The target is a peptidase from Candidatus Bathyarchaeota: MYGKKASKWLYLRKHLIRIYSAYEVFQVKVYIKEEICQGILDFFKHIHPKEGILLLRGRKFKDGIIIEEVVIPPKALHGEGFSSFPIYMLPVDFSIVGLAHSHPSGALNPSPQDLNNFYGKIMMIACPPYTYKTLAFFSKKGEKIEYSLV

The starting nanobody, numbered sequentially along its chain, is: QVQLQESGGGLVQAGGSLRLSCTASGRTSSIKRMGWFRQAPGKDREFVAAILWEIDYSDNAGSVKGRFTISRDNAKNTVYLQMNSLKPEDTAVYYCAAGLTTRFRREEEFSYWGQGTQVTVSS

Modelled complex:
């Protein structure tokens, strides 16, 4: 009981500690102004069932970003939804920290096509009924990112 | 419990400057933000400025934007309010506040309050 089980448990504990340390180093915190978040949700709700796309403007910090503003993309850049949105035609604007789009179908996770059209530091997705419980932020790898209202 | 101690208030001429300080003590590890509110006689308490504890993000009320700067020193559990270009309408009791959530502007979201420090700006 002592050697083999204790050794395995110590190995797993050390491995978990190393994983937590890596997460702490690479974890990006997302902050969003409450009125901006509500405005995004209201916009997506208003245009439902059309897929909405918004640019997220904000500031980048050492350990996180804050979303302070939304920009409605020019109509000339619109296509048949987010996966066809021409991110390569966006002007260079370092204040754009990511994009938001809606999933009228109700799926909160990004598709592979959404991830191929990733822009900036984070991707925000919202789906019906467009509340704080039906939105999420994602990394370029499609991993869910925790967020805080400010 | 968290205790907040303000300092730096006083009497100053219009156009002058003051720096307020607020030091937190007790169980400070739960603090997510600190800030300042003010209350003039006969008026409601109003938001002045707040700063997040974990990232260098702050926000100011429109009436003091460009004149007041909030900053923090996490090692000292202290926030500062640098007040420049002071006007007579800035006269108020200034209260330090600390919150356990990241929401900035709502008075009810701040859990701990100092006793206040008087700032008087004369013409």
């Amino acid at each position: 009981m002592y050697g083999k089980k204790a050794s395995k448990w110590l190995y797993l504990r050390k491995h978990l500690i190393r994983i937590y340390s890596a997460y702490e180093v690479f974890q990006v915190k997302v902050y969003i102004k409450e009125e901006i978040c509500q405005g995004i949700l209201d916009f997506f709700k208003h245009i439902h069932p059309k897929e909405g796309i918004l640019l997220l403007r904000g500031r980048k910090f050492k350990d996180g970003i804050i979303i302070e503003e939304v920009v409605i993309p020019p109509k000339a850049l619109h296509g048949e939804g987010f996966s066809s949105f021409p991110i390569y035609m966006l002007p260079v604007d370092f204040s754009i920290v990511g994009l938001a789009h809606s999933h009228p179908s109700g799926a909160l996770n990004p598709s592979p096509q959404d991830l191929n059209n990733f822009y900036g530091k984070i991707m925000m997705i919202a789906c019906p009924p467009y509340t704080y419980k039906t939105l999420a932020f994602f990394s370029k790898k499609g991993e869910k990112i925790e967020y805080s209202l400010v | 419990q968290v205790q907040l101690q303000e300092s730096g208030g006083g009497l100053v001429q219009a156009g002058g400057s003051l720096r307020l300080s607020c030091t937190a003590s007790g169980r400070t590890s739960s603090i997510k933000r600190m800030g300042w509110f003010r209350q003039a006689p006969g008026k409601d308490r109003e938001f002045v400025a707040a700063i997040l504890w974990e990232i260098d993000y702050s926000d100011n009320a429109g009436s003091v934007k460009g004149r007041f700067t909030i900053s923090r020193d996490n090692a000292k559990n202290t926030v500062y309010l640098q007040m420049n270009s002071l006007k007579p309408e800035d006269t108020a009791v200034y209260y330090c506040a600390a919150g356990l959530t990241t929401r900035f502007r709502r008075e009810e979201e701040f859990s701990y309050w100092g006793q206040g420090t008087q700032v008087t700006v004369s013409s």

All structures and outcomes here come from computation, not from an assay.

Should the D56F+T102G variant bind better or worse than the parent sequence, the best design so far?

Prediction: Worse. In the binder, Asp56 of CDR2 rests on target Phe61, while Thr102 of CDR3 lies against Tyr31 and Ser148 and hydrogen-bonds to the Leu149 backbone. The variant has no reliable placement. Glycine may leave CDR3 unsupported, though the bulky Phe56 could also contribute.

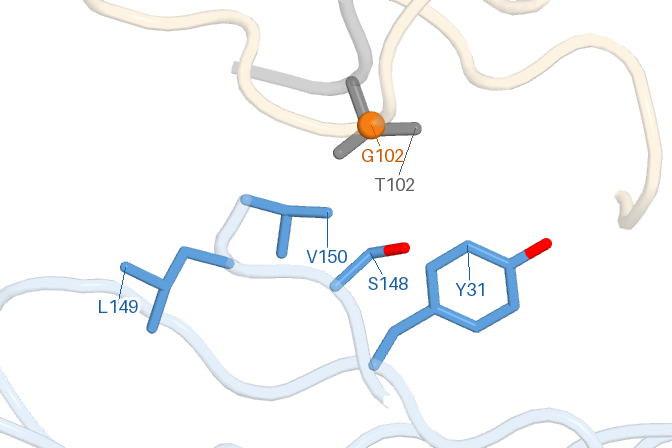
T102G near target Tyr31, Ser148 and Leu149, with the old side chain gray, the new orange and the target blue. These views use one predicted model apiece and draw its polar contacts as dashes; a bond that most other predictions lack is treated as absent in the text.

What is the verdict on D56F+Y57L+T102V: tighter, looser or the same?

Prediction: Looser, with no dependable pose. Leucine removes the CDR2 ring that covers target Arg59 and Ile66, and valine keeps threonine's shape without its hydroxyl. Either loss, or Phe56, could matter.

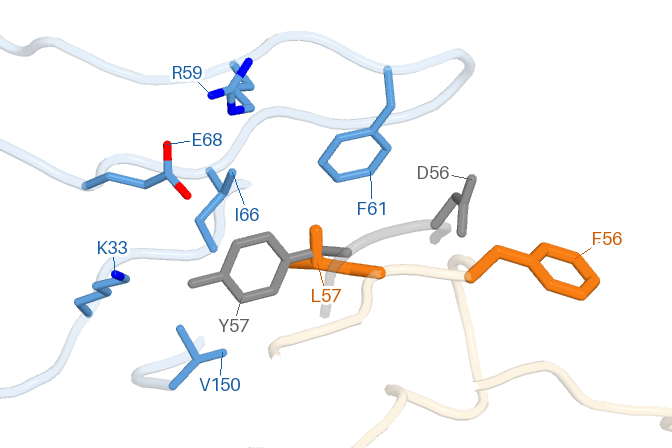
Y57L and D56F near target Arg59, Phe61 and Ile66.

Is S58T+F104L expected to strengthen or weaken binding?

Prediction: It strengthens it, and both changes enter the parent sequence. Binder position 58 makes no lasting contact before or after, and Leu104 only grazes target Val150, where phenylalanine was packed. These contacts do not explain the gain.

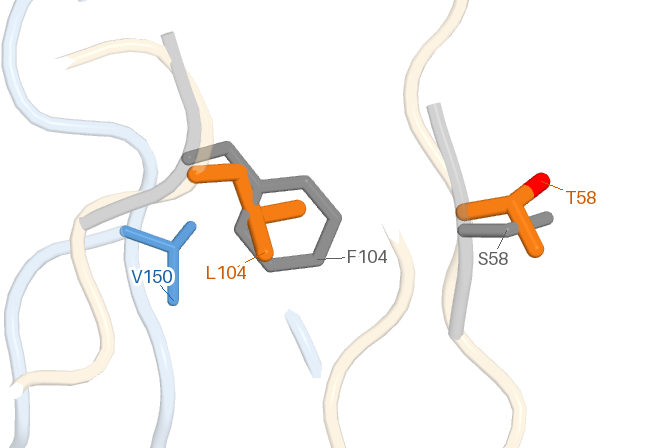
F104L and S58T, with target Val150.

Would L52M+D56W+R106N be a gain or a loss?

Prediction: A loss, and the binder's position becomes uncertain. In the parent sequence, Leu52 packs against target Tyr31, Asp56 brushes Phe61, and Arg106 forms a salt bridge with Glu34. Asparagine cannot supply that charge, and the longer methionine or large tryptophan may fit poorly.

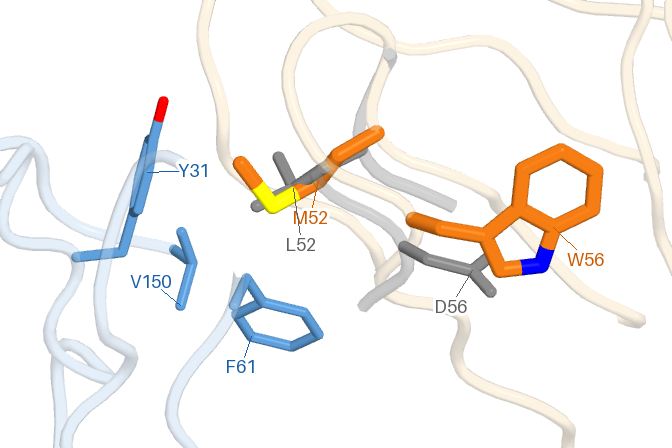
L52M and D56W near target Tyr31 and Phe61.

How would you tag R103K+F110Y: better, worse or tie?

Prediction: Worse. Binder Arg103 pairs with target Glu34 and leans on Leu149, whereas Lys103 only skims those residues and Val150. Binder Thr102 also loses its packing on Ser148. Position 110 stays off the interface, so the likelier cause is that the shorter lysine misses the salt bridge in this setting.

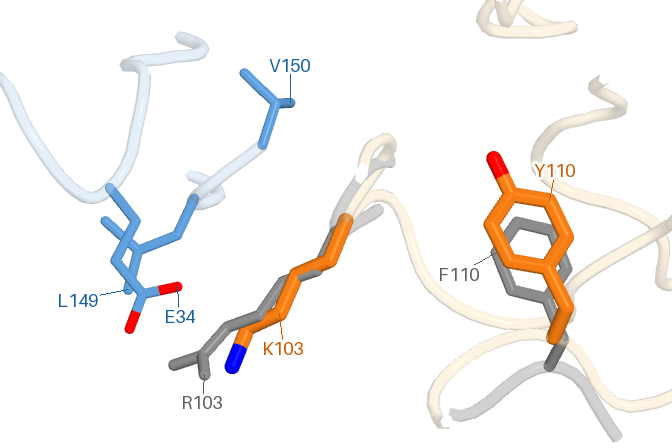
R103K and F110Y, with target Glu34, Leu149 and Val150.

Suppose we order E54L+R106Y: should it bind better or worse?

Prediction: Worse, with no trustworthy pose. Binder Glu54 forms a salt bridge with target Lys29 and a hydrogen bond with Tyr31, and leucine can make neither. Tyr106 also gives up the charge that pairs with Glu34, so two lost ion pairs may share the blame.

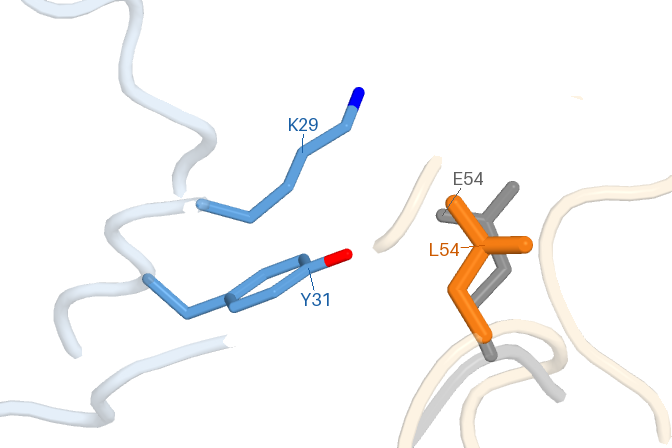
E54L near target Lys29 and Tyr31.

Tighter, looser or unchanged: where does Y57F+L104V fall?

Prediction: Looser. Without its hydroxyl, the binder's ring at 57 keeps target Ile66 but trades Arg59 and Val150 for Lys33 and Glu68. The smaller Val104 loses even a light touch on Val150, and the bridge from binder Arg106 to Glu34 disappears. Both loops seem to sit less well.

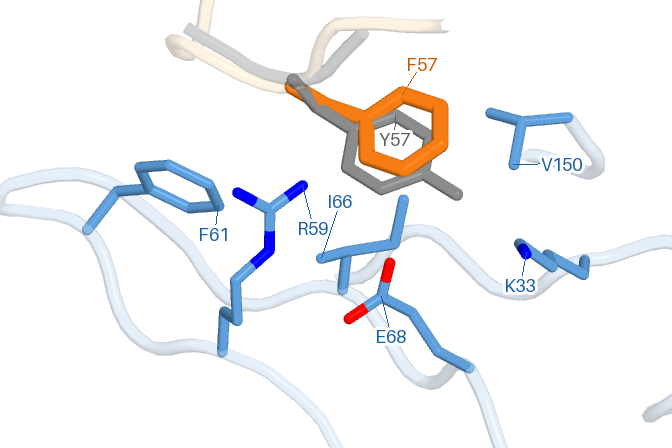
Y57F near target Lys33, Arg59, Ile66 and Glu68.

Does L52G+D56N+T102V strengthen or weaken the modelled binding?

Prediction: It weakens it greatly, leaving no credible pose. Glycine removes the leucine that rests on target Tyr31, and valine puts a nonpolar group beside Ser148 and the Leu149 backbone. These look costlier than the mild change by Phe61 at binder position 56, although none is tested alone.

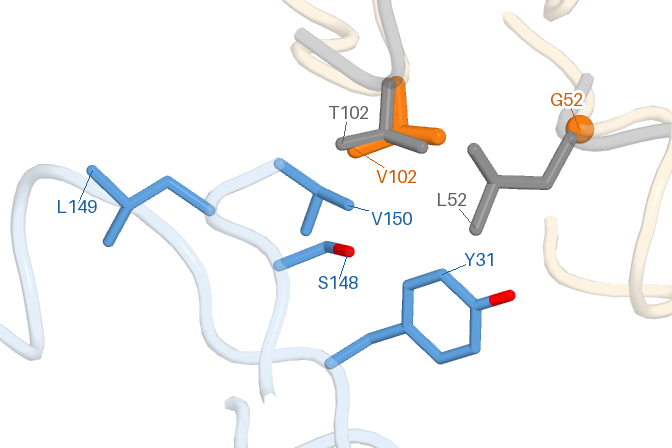
T102V and L52G near target Tyr31, Ser148 and Leu149.

Is E54K+R103T a gain or a loss for binding?

Prediction: A loss. Binder Lys54 gives up glutamate's bonds to target Lys29 and Tyr31, keeping only faint contact with Tyr31 and Asp63. Short, neutral Thr103 loses Glu34 and just brushes Leu149 and Val150. Both charge pairings are gone, which probably explains the drop.

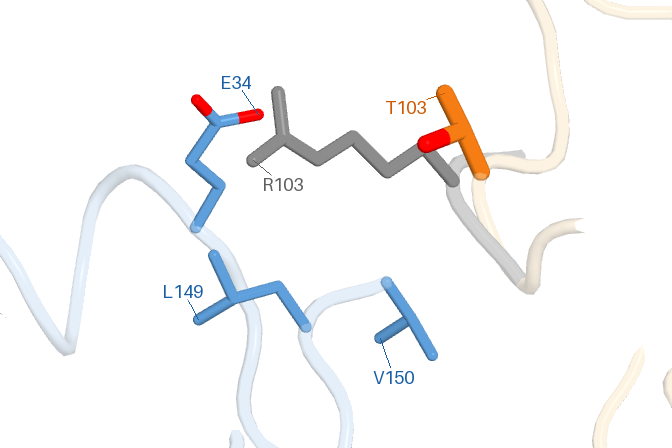
R103T near target Glu34, Leu149 and Val150.

Which tag fits I55V+Y57W+R103M: better, worse or tie?

Prediction: Worse, and the complex is not reliably placed. Valine shortens the binder side chain that meets target Tyr31 and Phe61, and tryptophan enlarges the ring over Arg59, Ile66 and Val150. Methionine is long but has no charge for Glu34. Any of these could contribute.

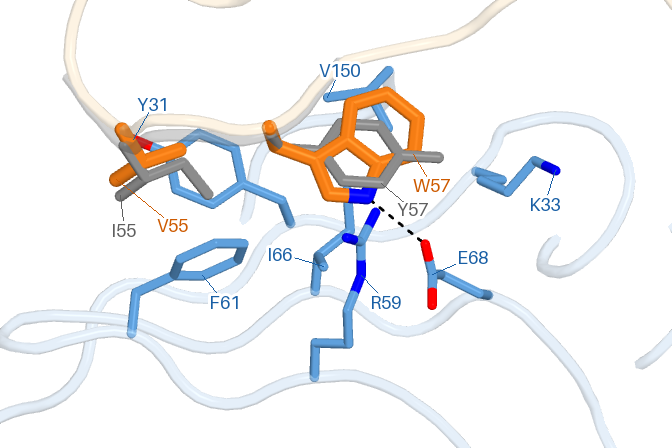
Y57W and I55V near target Tyr31, Arg59, Phe61 and Ile66.

Should D56G+T101V+F110Y bind better or worse than the parent sequence?

Prediction: Neither; it is about the same, and the changes are not kept. Gly56 grazes target Phe61 just as aspartate does, and binder positions 101 and 110 have no steady contact in either form. The acidic side chain at 56 appears dispensable.

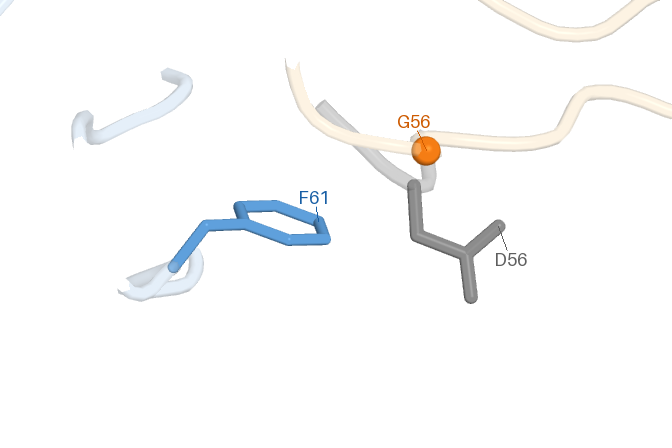
D56G beside target Phe61.

Your verdict on I55L+R103G: tighter, looser or the same?

Prediction: Much looser, with no convincing pose. Glycine removes both the charge facing target Glu34 and the chain lying on Leu149. Leucine keeps isoleucine's size but branches differently, which may also disturb packing against Tyr31 and Phe61.

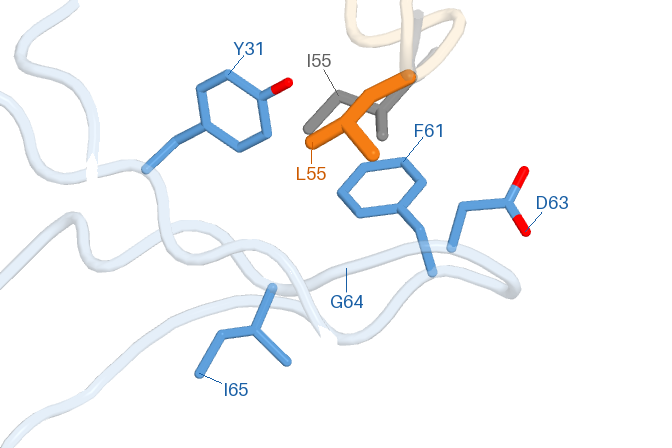
I55L near target Tyr31, Phe61 and Asp63.

Is I55F+Y57E+R103K expected to make binding stronger or weaker?

Prediction: Far weaker, and the pose is uncertain. Phenylalanine may crowd target Tyr31 and Phe61, while glutamate replaces a ring with a charge beside nonpolar Ile66 and Val150, not far from Glu68. Lys103 at least retains a positive charge for Glu34.

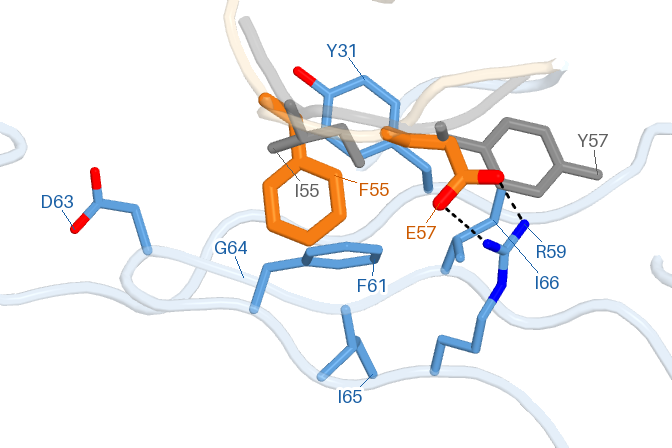
Y57E and I55F near target Tyr31, Arg59, Phe61 and Ile66.

Would Y57H+T102V count as a gain or a loss?

Prediction: A large loss, with no settled placement. Histidine offers a smaller, more polar ring to target Arg59, Ile66 and Val150, and valine again removes the hydroxyl near Ser148. Every Val102 variant loses, but always alongside other changes.

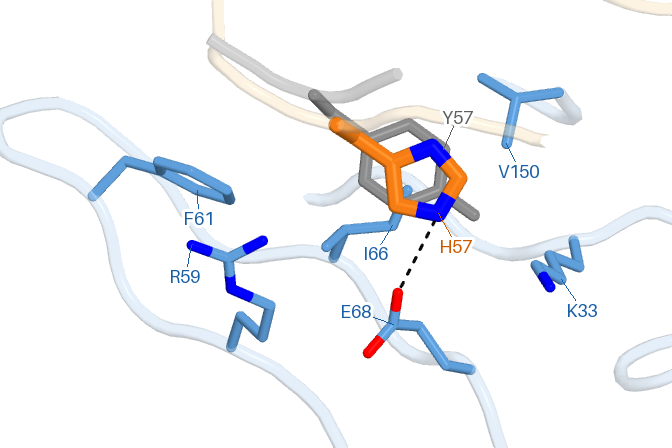
Y57H near target Arg59, Ile66 and Val150.

Better, worse or tie: what label goes on Y57L+T58E?

Prediction: Worse, again without a dependable pose. Binder Thr58 has no steady contact to lose, though its new charge could matter. Leucine is hydrophobic but lacks tyrosine's flat face and hydroxyl, and the range of unsuccessful replacements suggests that the patch around target Arg59 and Ile66 prefers tyrosine.

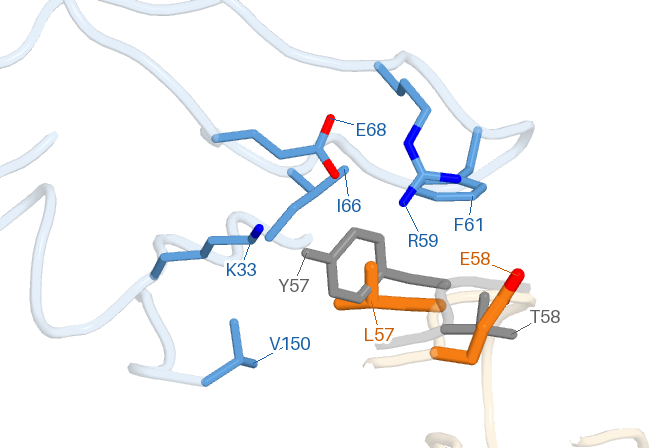
Y57L and T58E near target Arg59, Ile66 and Val150.

If we order R33A+R103K+R105Y, should binding improve or drop?

Prediction: It improves greatly, and all three changes join the parent sequence. Binder Tyr105 packs on target Lys33 and Val150, where arginine had no steady contact. Lys103 now holds the Glu34 salt bridge and lies against Leu149 and Val150, so lysine's fit evidently depends on its surroundings.

Binder Arg106 loses Glu34, but binder Thr58 gains a backbone hydrogen bond to target Arg59. Binder Asp59 now pairs with target Lys33, at the price of approaching the like-charged Glu68. Position 33 of the binder, in CDR1, has no steady contact as arginine or alanine. Removing two arginines may ease the approach to a lysine-bearing surface, but no change can be credited alone.

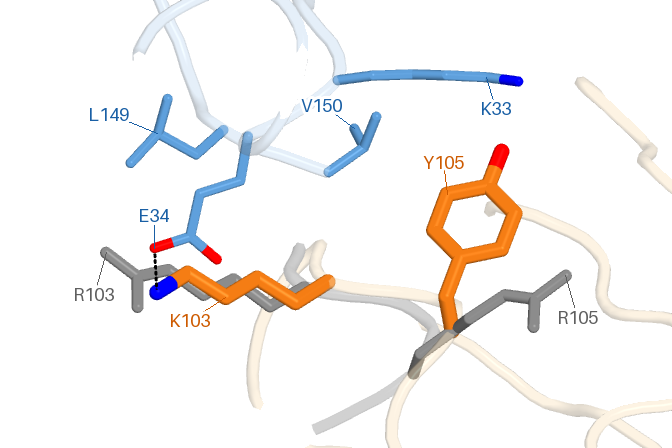
R103K and R105Y near target Lys33, Glu34, Leu149 and Val150.

What is the call on D56G+T102D: tighter, looser or the same?

Prediction: Tighter, and both changes are kept. Asp102 gives up threonine's hydrogen bond to the target's Leu149 backbone, but forms a salt bridge with Lys29, hydrogen-bonds to Ser148, and packs on Tyr31 and Ser148. Gly56 still only brushes Phe61 and earlier appears in a tie, so aspartate is the likelier source of the gain.

Elsewhere, binder Ile55 reaches target Asp63, and binder Thr58 loses its backbone hydrogen bond. Two potentially repulsive approaches also vanish: binder Asp59 to target Glu68, and binder Glu109 to target Glu34.

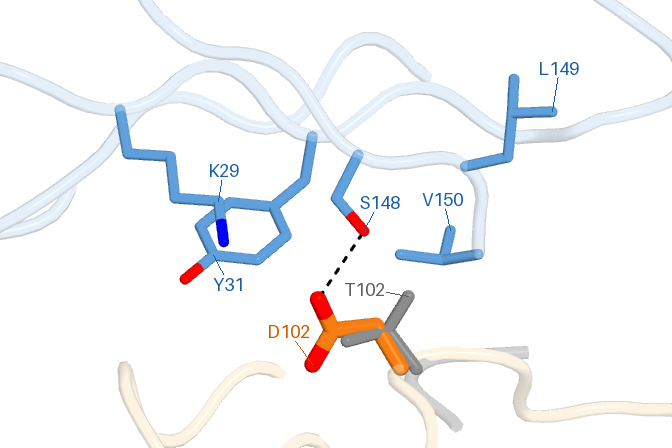
T102D near target Lys29, Tyr31 and Ser148.

The best design carries R33A+D56G+S58T+T102D+R103K+F104L+R105Y, has a confidently modelled interface, and is predicted to bind far better than the start: QVQLQESGGGLVQAGGSLRLSCTASGRTSSIKAMGWFRQAPGKDREFVAAILWEIGYTDNAGSVKGRFTISRDNAKNTVYLQMNSLKPEDTAVYYCAAGLTDKLYREEEFSYWGQGTQVTVSS

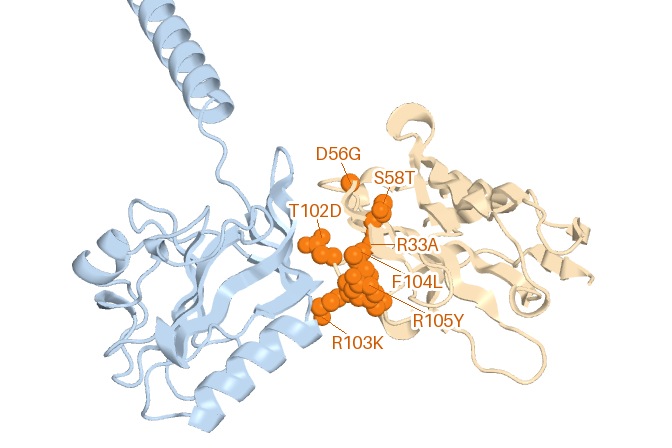
The final complex, with the target pale blue, the binder pale orange and the changed side chains as orange spheres.

So what does this target want? The predictions favor a binder that packs against its strands and matches the surrounding charges. In CDR2, that means aliphatic Leu52 and Ile55 on target Tyr31, with Ile55 also meeting Phe61. Glu54 hydrogen-bonds to Tyr31, and Asp59 pairs with target Lys33. Tyr57 covers target Arg59, Phe61 and Ile66 and hydrogen-bonds to Glu68.

In CDR3, they favor an acid at 102 for target Lys29 and Ser148, and a long, positive side chain at 103 for Glu34. Leu104 and the ring of Tyr105 supply packing on Val150.

Although the changes all come in combinations, the predictions argue against replacing Tyr57 or Ile55, losing the acid at 54, putting glycine or valine at 102, or removing the charge at 103. Position 56 accepts glycine, while bulky aromatics there appear only in variants predicted to bind worse.